Designing a minibinder for a bacterial DUF2325 domain-containing protein

Target sequence: MSIILVGGMDRLGEQYLKEAKKQGMNLRIFSRAEQNMGSKIRHADAVVIFTNKVSHQARNEAVSAAKKQGIPVFMHHACGVCTLRECLNCVSLIQQQPASAICSQSGKEAQT

Starting binder, 91 residues: QEQKYLEFFRKLLKNPSLFDFSYLPNLGVEISIPDGASPSKKKAIIRYSFGIPVSEDDEEYLKEIPEFLPSPKSRKILNKYYKKILEEESQ

Modelled complex:
């Protein structure tokens, strides 16, 4: 499971990565505005944005790119490691798709 | 499956401050909370989004922030999940 974190505190980066690894996730962190955000999130399963430590430009670009690619987006104003832990727990809940999930129902419901 | 979204929505209903924004493309659902909203206003927005009754004061507040309210289609989807949550908790 591949997660993109946009924003957050630079000094917490290692702790963010450790928390994601503990939950069996690959985390990539973009603490600043990035050009070509679309290509950087292209294969992500979810995008998490910590809005209190991110530029409006980086936030808006990440949201726009994720929406264009049908990638779930979650935002929170806090940026602590405990906040990330809870965000990732919630992401894991929605990423468990049925093996027989043919998105024939416009992706509303996946059924086996 | 519906079960994975049920657990997610249980968490959101229990903690309206869990996310300031949630975009769920597979359901076609988006939930937004205005920057700086008080805990009671966040709760009102979440309850309204799920089709749960809110106070008259909260209804007046919600009329002032239409751009943060879910579409009728999203609200219908969210209400379906809320009813299922209620069913499971009554068992």
């Amino acid at each position: 499971m591949s997660i993109i974190l946009v924003g957050g505190m630079d000094r917490l980066g290692e702790q963010y990565l450790k928390e994601a690894k503990k939950q069996g996730m690959n985390l990539r962190i973009f603490s600043r505005a990035e050009q070509n955000m679309g290509s950087k999130i292209r294969h992500a399963d979810a995008v998490v944005i910590f809005t209190n430590k991110v530029s409006h430009q980086a936030r808006n670009e990440a949201v726009s790119a994720a929406k264009k690619q049908g990638i779930p987006v979650f935002m929170h104003h806090a940026c602590g490691v405990c906040t990330l832990r809870e965000c990732l727990n919630c992401v894991s809940l929605i990423q468990q798709q049925p093996a027989s999930a043919i998105c024939s129902q416009s992706g509303k419901e996946a059924q086996t | 499956q519906e079960q994975k979204y049920l657990e997610f929505f249980r968490k959101l209903l229990k903690n309206p401050s869990l996310f300031d924004f949630s975009y769920l493309p597979n359901l076609g659902v988006e939930i937004s909370i205005p920057d700086g909203a008080s805990p009671s206003k966040k709760k009102a927005i979440i309850r309204y989004s799920f089709g749960i009754p809110v106070s008259e004061d909260d209804e007046e507040y919600l009329k002032e922030i239409p751009e943060f309210l879910p579409s009728p289609k999203s609200r219908k989807i969210l209400n379906k999940y809320y009813k299922k949550i209620l069913e499971e908790e009554s068992q």

The site centres on a target strand, Val73 to His76, which pairs with the binder's first strand through backbone hydrogen bonds. On one side, target Phe74, Cys90, Leu93 and Ile94 form a hydrophobic patch facing the binder's first helix and the following loop. On the other lie target Lys67, Ile71, Val73 and Met75.

Nothing here comes from experiment: all structures and binding effects are computed. Each step edits the parent sequence, meaning the best design so far, and edited residues always belong to the binder.

1. What follows from Tyr23 to Asn, Asn26 to Tyr and Leu27 to Asn? Strand residue Tyr23 rests against target Lys67, Ile71 and Val73; the two loop residues have no lasting contacts. Prediction: computed affinity falls sharply. No reliable bound arrangement emerges, so blaming the lost Tyr23 ring is only an inference.

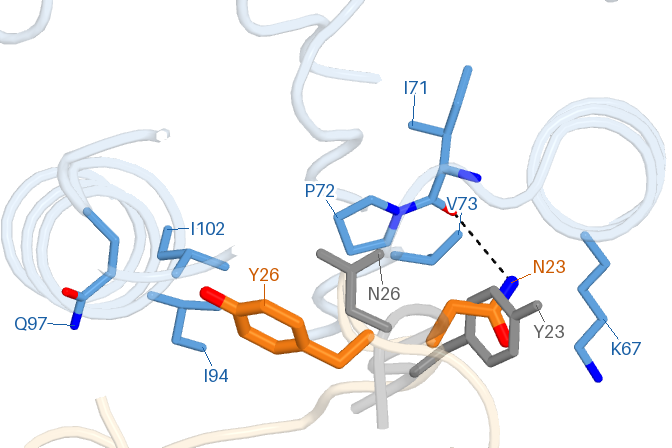
Tyr23 to Asn and Asn26 to Tyr (old side chains gray, new orange), with target Lys67, Ile71 and Val73 in blue. In every panel, a dashed line is a polar contact in that particular model; the text goes by what most predictions agree on, which may be fewer bonds.

2. How does Ser22 to Ile fare, where the strand meets target Phe74? Prediction: the edit is computed to be favorable and enters the parent sequence. Ile22 still meets Phe74, probably offering a better nonpolar surface. Nearby, binder Phe21 gains target Val63, and binder Leu24 gains target Ile94.

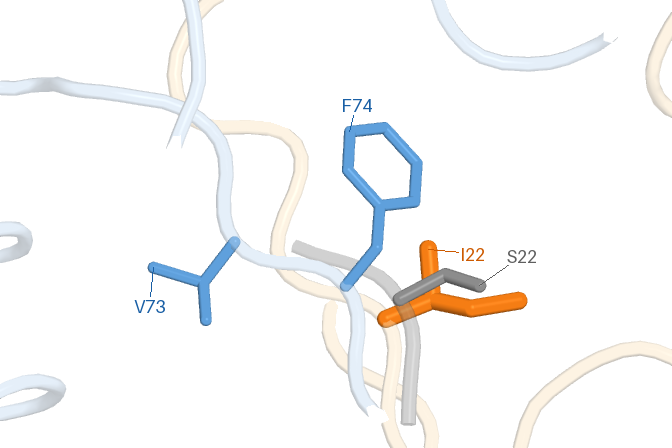
Ser22 to Ile, with target Val73 and Phe74.

3. What about Leu18 to Phe, Phe21 to Trp and Pro25 to Trp? Loop residue Leu18 touches target Glu86 and Cys90, strand residue Phe21 covers target Val63, Val73 and Met75, and loop residue Pro25 lies along target Gly70 to Pro72. Prediction: a large predicted loss. The binder cannot be placed with confidence; crowding is plausible, but no single edit can be blamed.

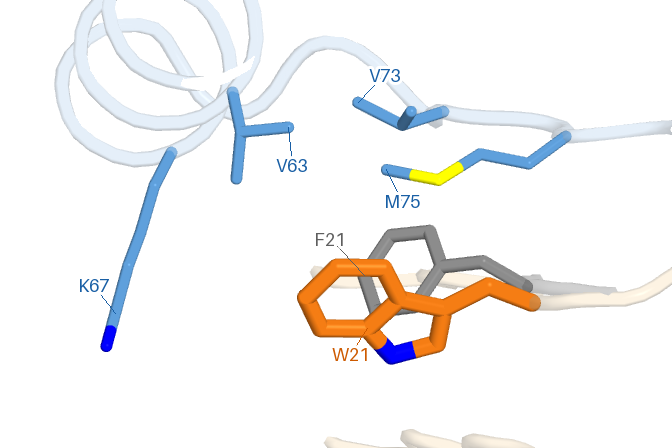
Phe21 to Trp, with target Val63, Val73 and Met75.

4. How do Tyr5 to Ile, Phe19 to Tyr and Asp20 to Lys combine? Helical Tyr5 touches target Ile94, loop residue Phe19 meets target Phe74, Cys87 and Cys90, and strand residue Asp20 hydrogen-bonds to target His77. Prediction: modelled binding is weaker. Ile5 only grazes the target, Tyr19 trades target Cys87 for His76, and Lys20 loses the His77 hydrogen bonds. Any of these may contribute.

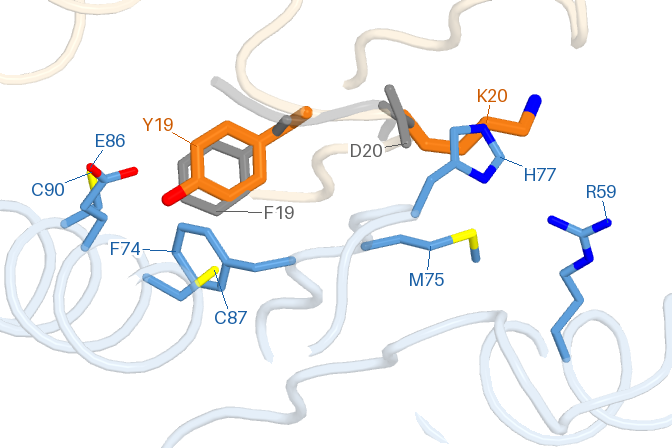
Phe19 to Tyr and Asp20 to Lys, with target Phe74, Met75 and His77.

5. What if Phe19 to Tyr comes with Lys4 to Gln and Pro72 to Glu? Phe19 sits as before, helical Lys4 touches target Leu93, and the binder's Pro72, in its fourth helix, has no regular target partner. Prediction: computed affinity falls. Gln4 keeps Leu93, Glu72 stays unengaged and Tyr19 adds target His76, while other contacts with target Leu93 and Cys90 disappear. The hydroxyl may suit this patch poorly, though Tyr19 is not tested alone.

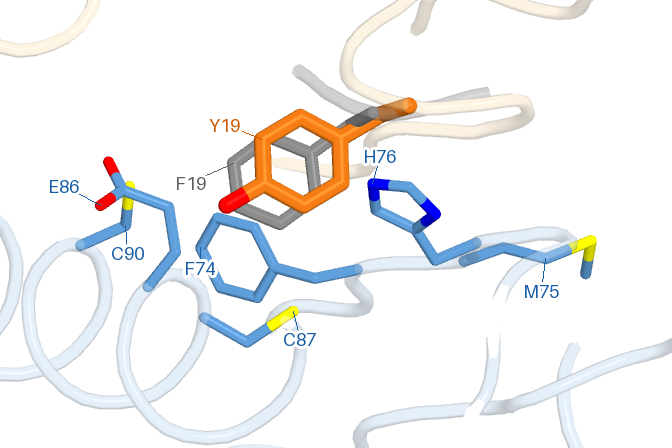
Phe19 to Tyr, with target Phe74, His76, Cys87 and Cys90.

6. What does Phe19 to Leu do, replacing the ring against target Phe74, Cys87 and Cys90? Prediction: it is expected to boost binding, and joins Ile22 in the parent sequence. Leu19 touches only Phe74, but binder Lys11 gains a salt bridge to target Glu86 and contact with Cys90. A smaller hydrophobic residue may let its neighbours settle better.

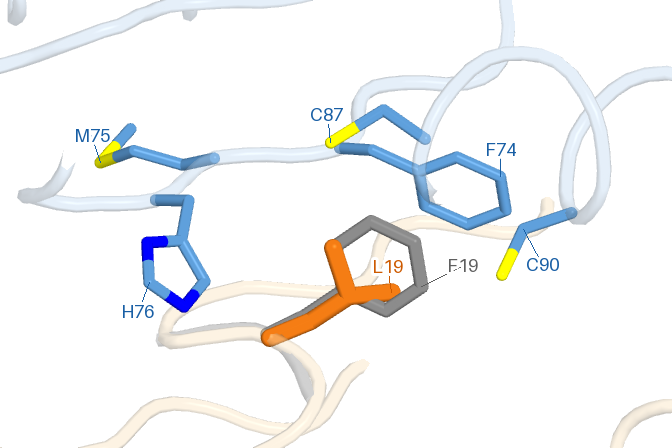
Phe19 to Leu, with target Phe74, Cys87 and Cys90.

7. And Leu18 to His, where the loop leans on target Glu86 and Cys90? Prediction: modelled binding is much weaker. His18 lies instead against target His77 and Ala78, while the Lys11 salt bridge and Leu19's contact with target Phe74 vanish. Leucine probably holds this loop against the target helix better than polar histidine can.

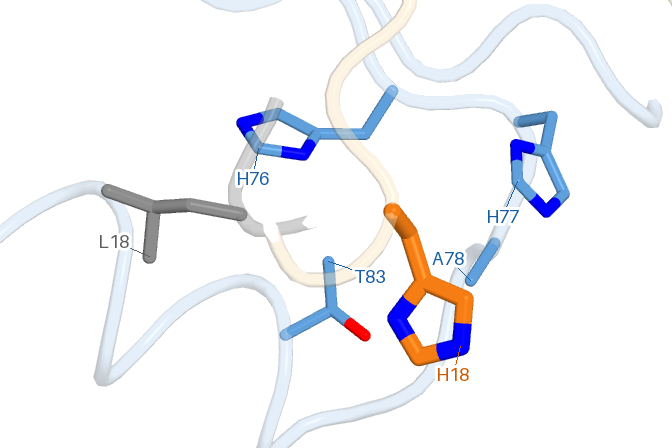
Leu18 to His, with target His77 and Ala78 and the old binder overlaid on the new pose.

8. What comes of Asp35 to Thr, at a loop position salt-bridged to target Arg59? Prediction: computed affinity is essentially unchanged, and the parent sequence keeps Asp35. Thr35 touches target His77 instead. That may compensate, or the bridge may be worth little in competition with water.

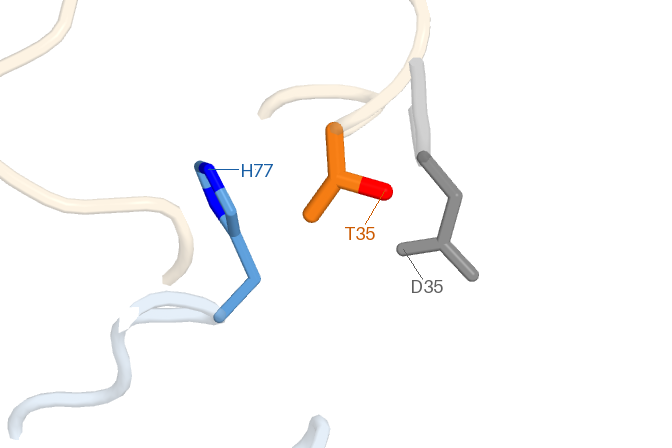
Asp35 to Thr, with target His77 and the old binder overlaid on the new pose.

9. How do Phe8 to Leu, Phe21 to Ile and Leu24 to Ala fare? Helical Phe8 spans target Phe74, Cys90, Leu93 and Ile94; on the strand, Phe21 covers target Val63, Val73 and Met75, and Leu24 meets target Phe74 and Ile94. Prediction: the set is computed to be strongly unfavorable. Leu8 loses Leu93, Ile21 retains only Met75, and Ala24 loses both partners. Less hydrophobic burial is the likely cause, with each edit's share unresolved.

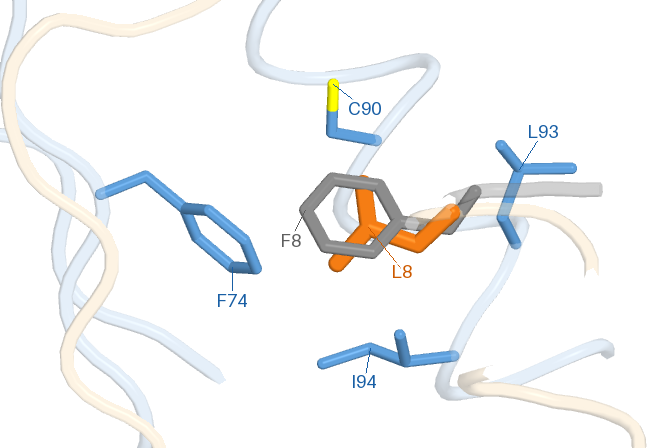
Phe8 to Leu, with target Phe74, Cys90, Leu93 and Ile94.

10. What about Leu19 to Glu, against target Phe74? Prediction: computed affinity falls steeply. Glu19 keeps Phe74 and hydrogen-bonds to target His76, but the Lys11 salt bridge and one bond from binder Asp20 to target His77 are lost. Putting a charge by this hydrophobic patch probably costs more than the new bond repays.

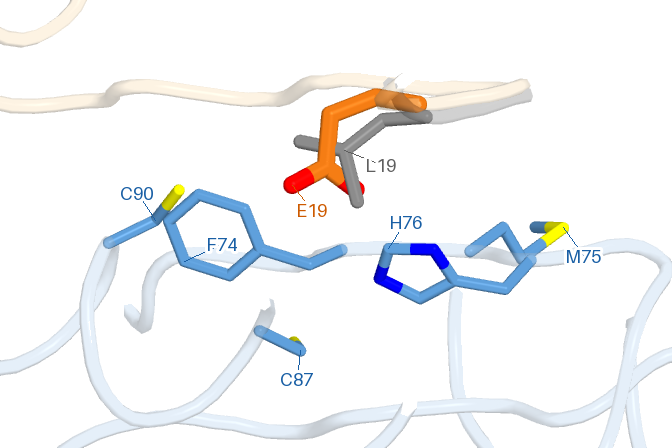
Leu19 to Glu, with target Phe74 and His76.

11. What follows from Ser17 to Tyr, Asp20 to Val and Phe21 to Leu? The loop backbone at Ser17 hydrogen-bonds to target His76, Asp20 bonds to target His77, and Phe21 covers target Val63, Val73 and Met75. Prediction: together they are expected to diminish binding greatly. The binder shifts, Tyr17 merely brushes His77, and Val20 loses the His77 bonds. Leu21 keeps all three partners, so the lost polar contacts may matter, though no edit is isolated.

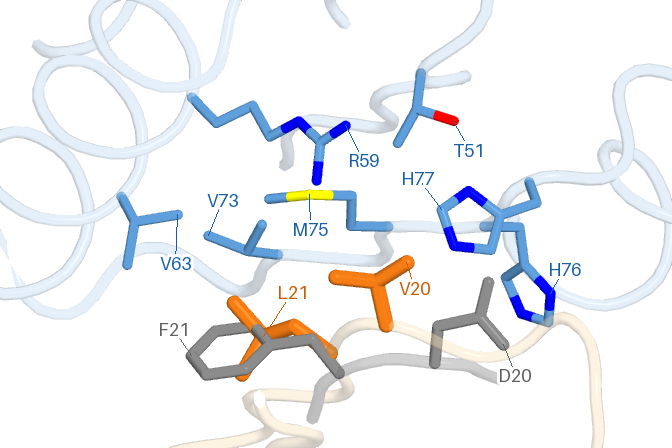
Phe21 to Leu and Asp20 to Val, with target Val63, Met75 and His77.

12. And Gln1 to Ile, Asp20 to Asn and Ile22 to Val? Terminal Gln1 grazes target Gln96, Asp20 bonds to both backbone and side chain of target His77, and Ile22 meets target Phe74. Prediction: modelled binding holds about level, and the parent sequence stays. Ile1 has no lasting contact, Asn20 keeps the bond to the His77 backbone, and Val22 keeps Phe74. Both strand edits seem to preserve the essential chemistry.

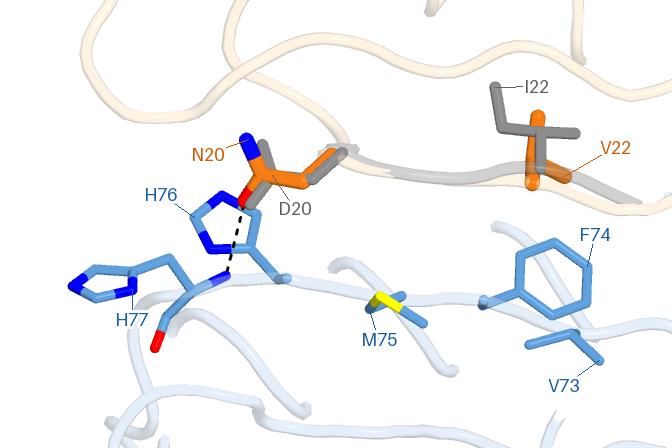
Asp20 to Asn and Ile22 to Val, with target Phe74 and His77.

13. What does Phe21 to Ile do alone, over target Val63, Val73 and Met75? Prediction: a large predicted loss. Ile21 keeps its backbone bond and contact with Met75 but reaches neither valine. This short, beta-branched side chain apparently cannot span the surface, which may also explain part of step 9.

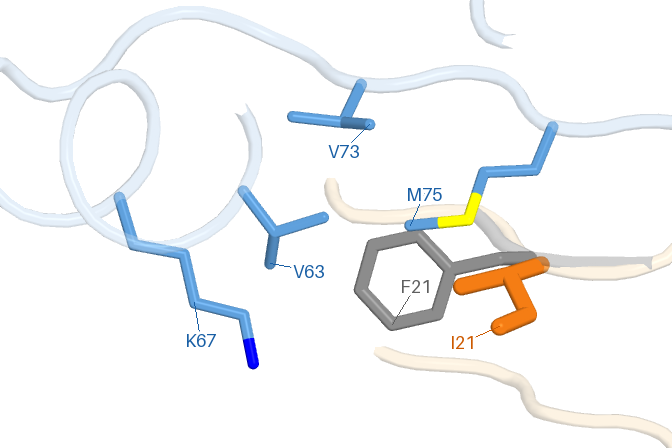
Phe21 to Ile, with target Val63, Val73 and Met75.

14. How does Phe8 to Trp fare amid target Phe74, Cys90, Leu93 and Ile94? Prediction: the edit is computed to be highly unfavorable. Trp8 retains only Phe74 and Cys90, and binder Leu18 loses target Glu86 and Cys90. The larger ring probably fits poorly and displaces the neighbouring loop.

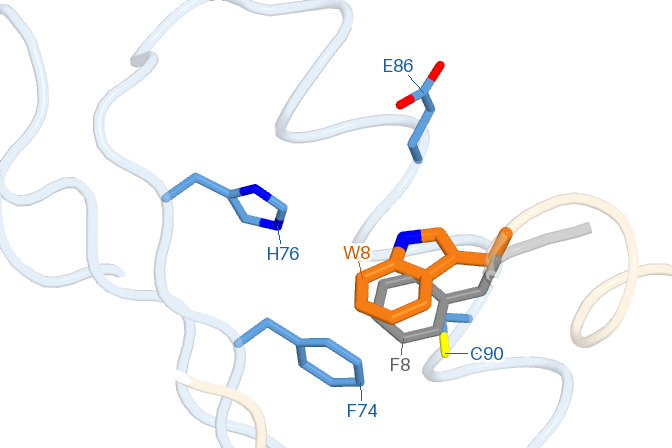
Phe8 to Trp, with target Phe74 and Cys90 and the old binder overlaid on the new pose.

15. What about Tyr23 to Lys, beside target Lys67, Ile71 and Val73? Prediction: modelled binding is far weaker. The backbone pairing survives, but the new side chain touches only Lys67, whose salt bridge to binder Glu30 disappears. Lost ring packing and repulsion between the lysines are both likely.

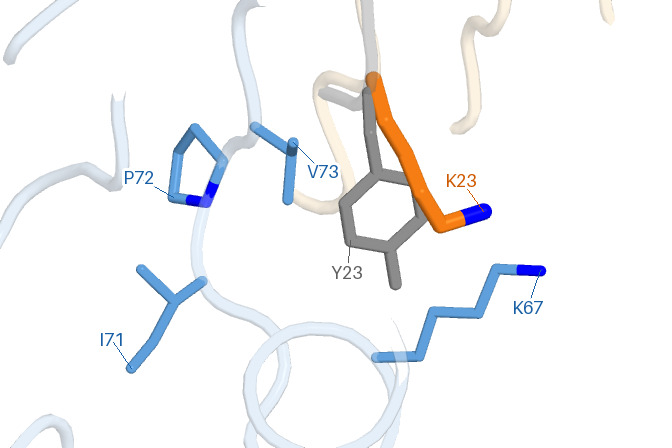
Tyr23 to Lys, with target Lys67, Ile71 and Val73.

16. What comes of Leu24 to Gly, facing target Phe74 and Ile94? Prediction: computed affinity falls a long way. Gly24 holds neither contact, like alanine in step 9. Removing the side chain probably uncovers hydrophobic surface, and glycine may also loosen the strand.

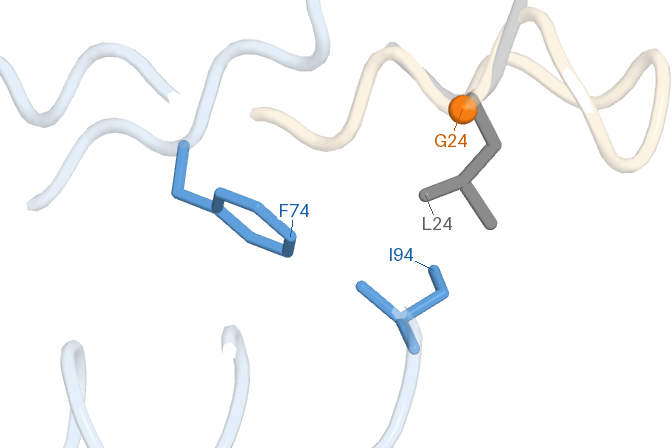
Leu24 to Gly, with target Phe74 and Ile94.

17. How do Gln1 to Ser, Tyr5 to Ile and Phe21 to Tyr combine? Gln1 grazes target Gln96, Tyr5 touches target Ile94, and Phe21 covers target Val63, Val73 and Met75. Prediction: modelled binding is stronger, and all three edits are kept. Ser1 hydrogen-bonds to Gln96, Ile5 only skims the target, and Tyr21 preserves the ring's contacts. The new bonds may help, but the credit cannot be divided.

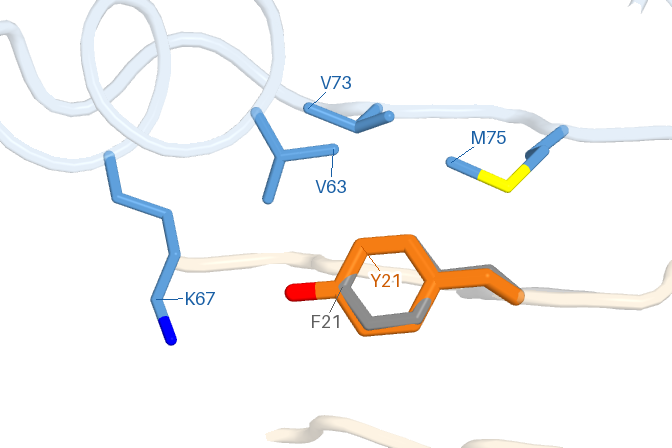
Phe21 to Tyr, with target Val63, Lys67, Val73 and Met75.

The best design comes from step 17 and carries Gln1 to Ser, Tyr5 to Ile, Phe19 to Leu, Phe21 to Tyr and Ser22 to Ile. Its predicted binding is far stronger than the starting binder's, and its interface is modelled with confidence.

Final sequence: SEQKILEFFRKLLKNPSLLDYIYLPNLGVEISIPDGASPSKKKAIIRYSFGIPVSEDDEEYLKEIPEFLPSPKSRKILNKYYKKILEEESQ

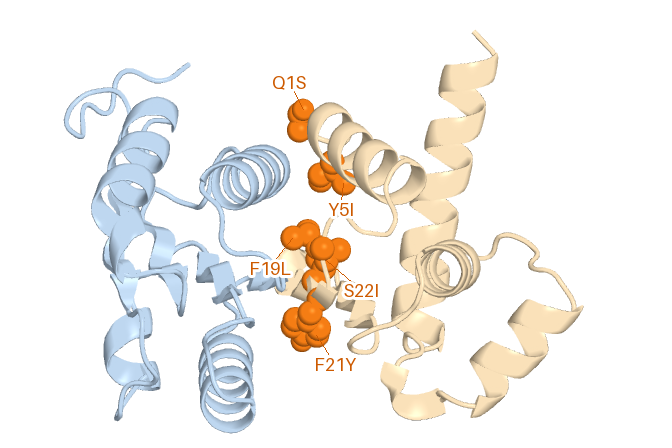
The final complex, with the target pale blue, the binder pale orange and side chains that differ from the start as orange spheres.

What, then, does this target want? The predictions favor a binder strand paired with target Val73 and Met75. Along it they favor Asp or probably Asn at 20 to hydrogen-bond with target His77, Phe or Tyr at 21, Ile or probably Val at 22, Tyr at 23 and Leu at 24. Over the patch around target Phe74 and Cys90, they favor Phe at binder position 8 and Leu at 18 and 19.

They disfavor Trp at 8, His at 18, Glu at 19, Ile at 21, Lys at 23 and Gly at 24, and, less certainly, Tyr at 19 and Lys or Val at 20. Hydrophobic side chains of the right size appear to count for more than sheer bulk or the salt bridge from binder Asp35.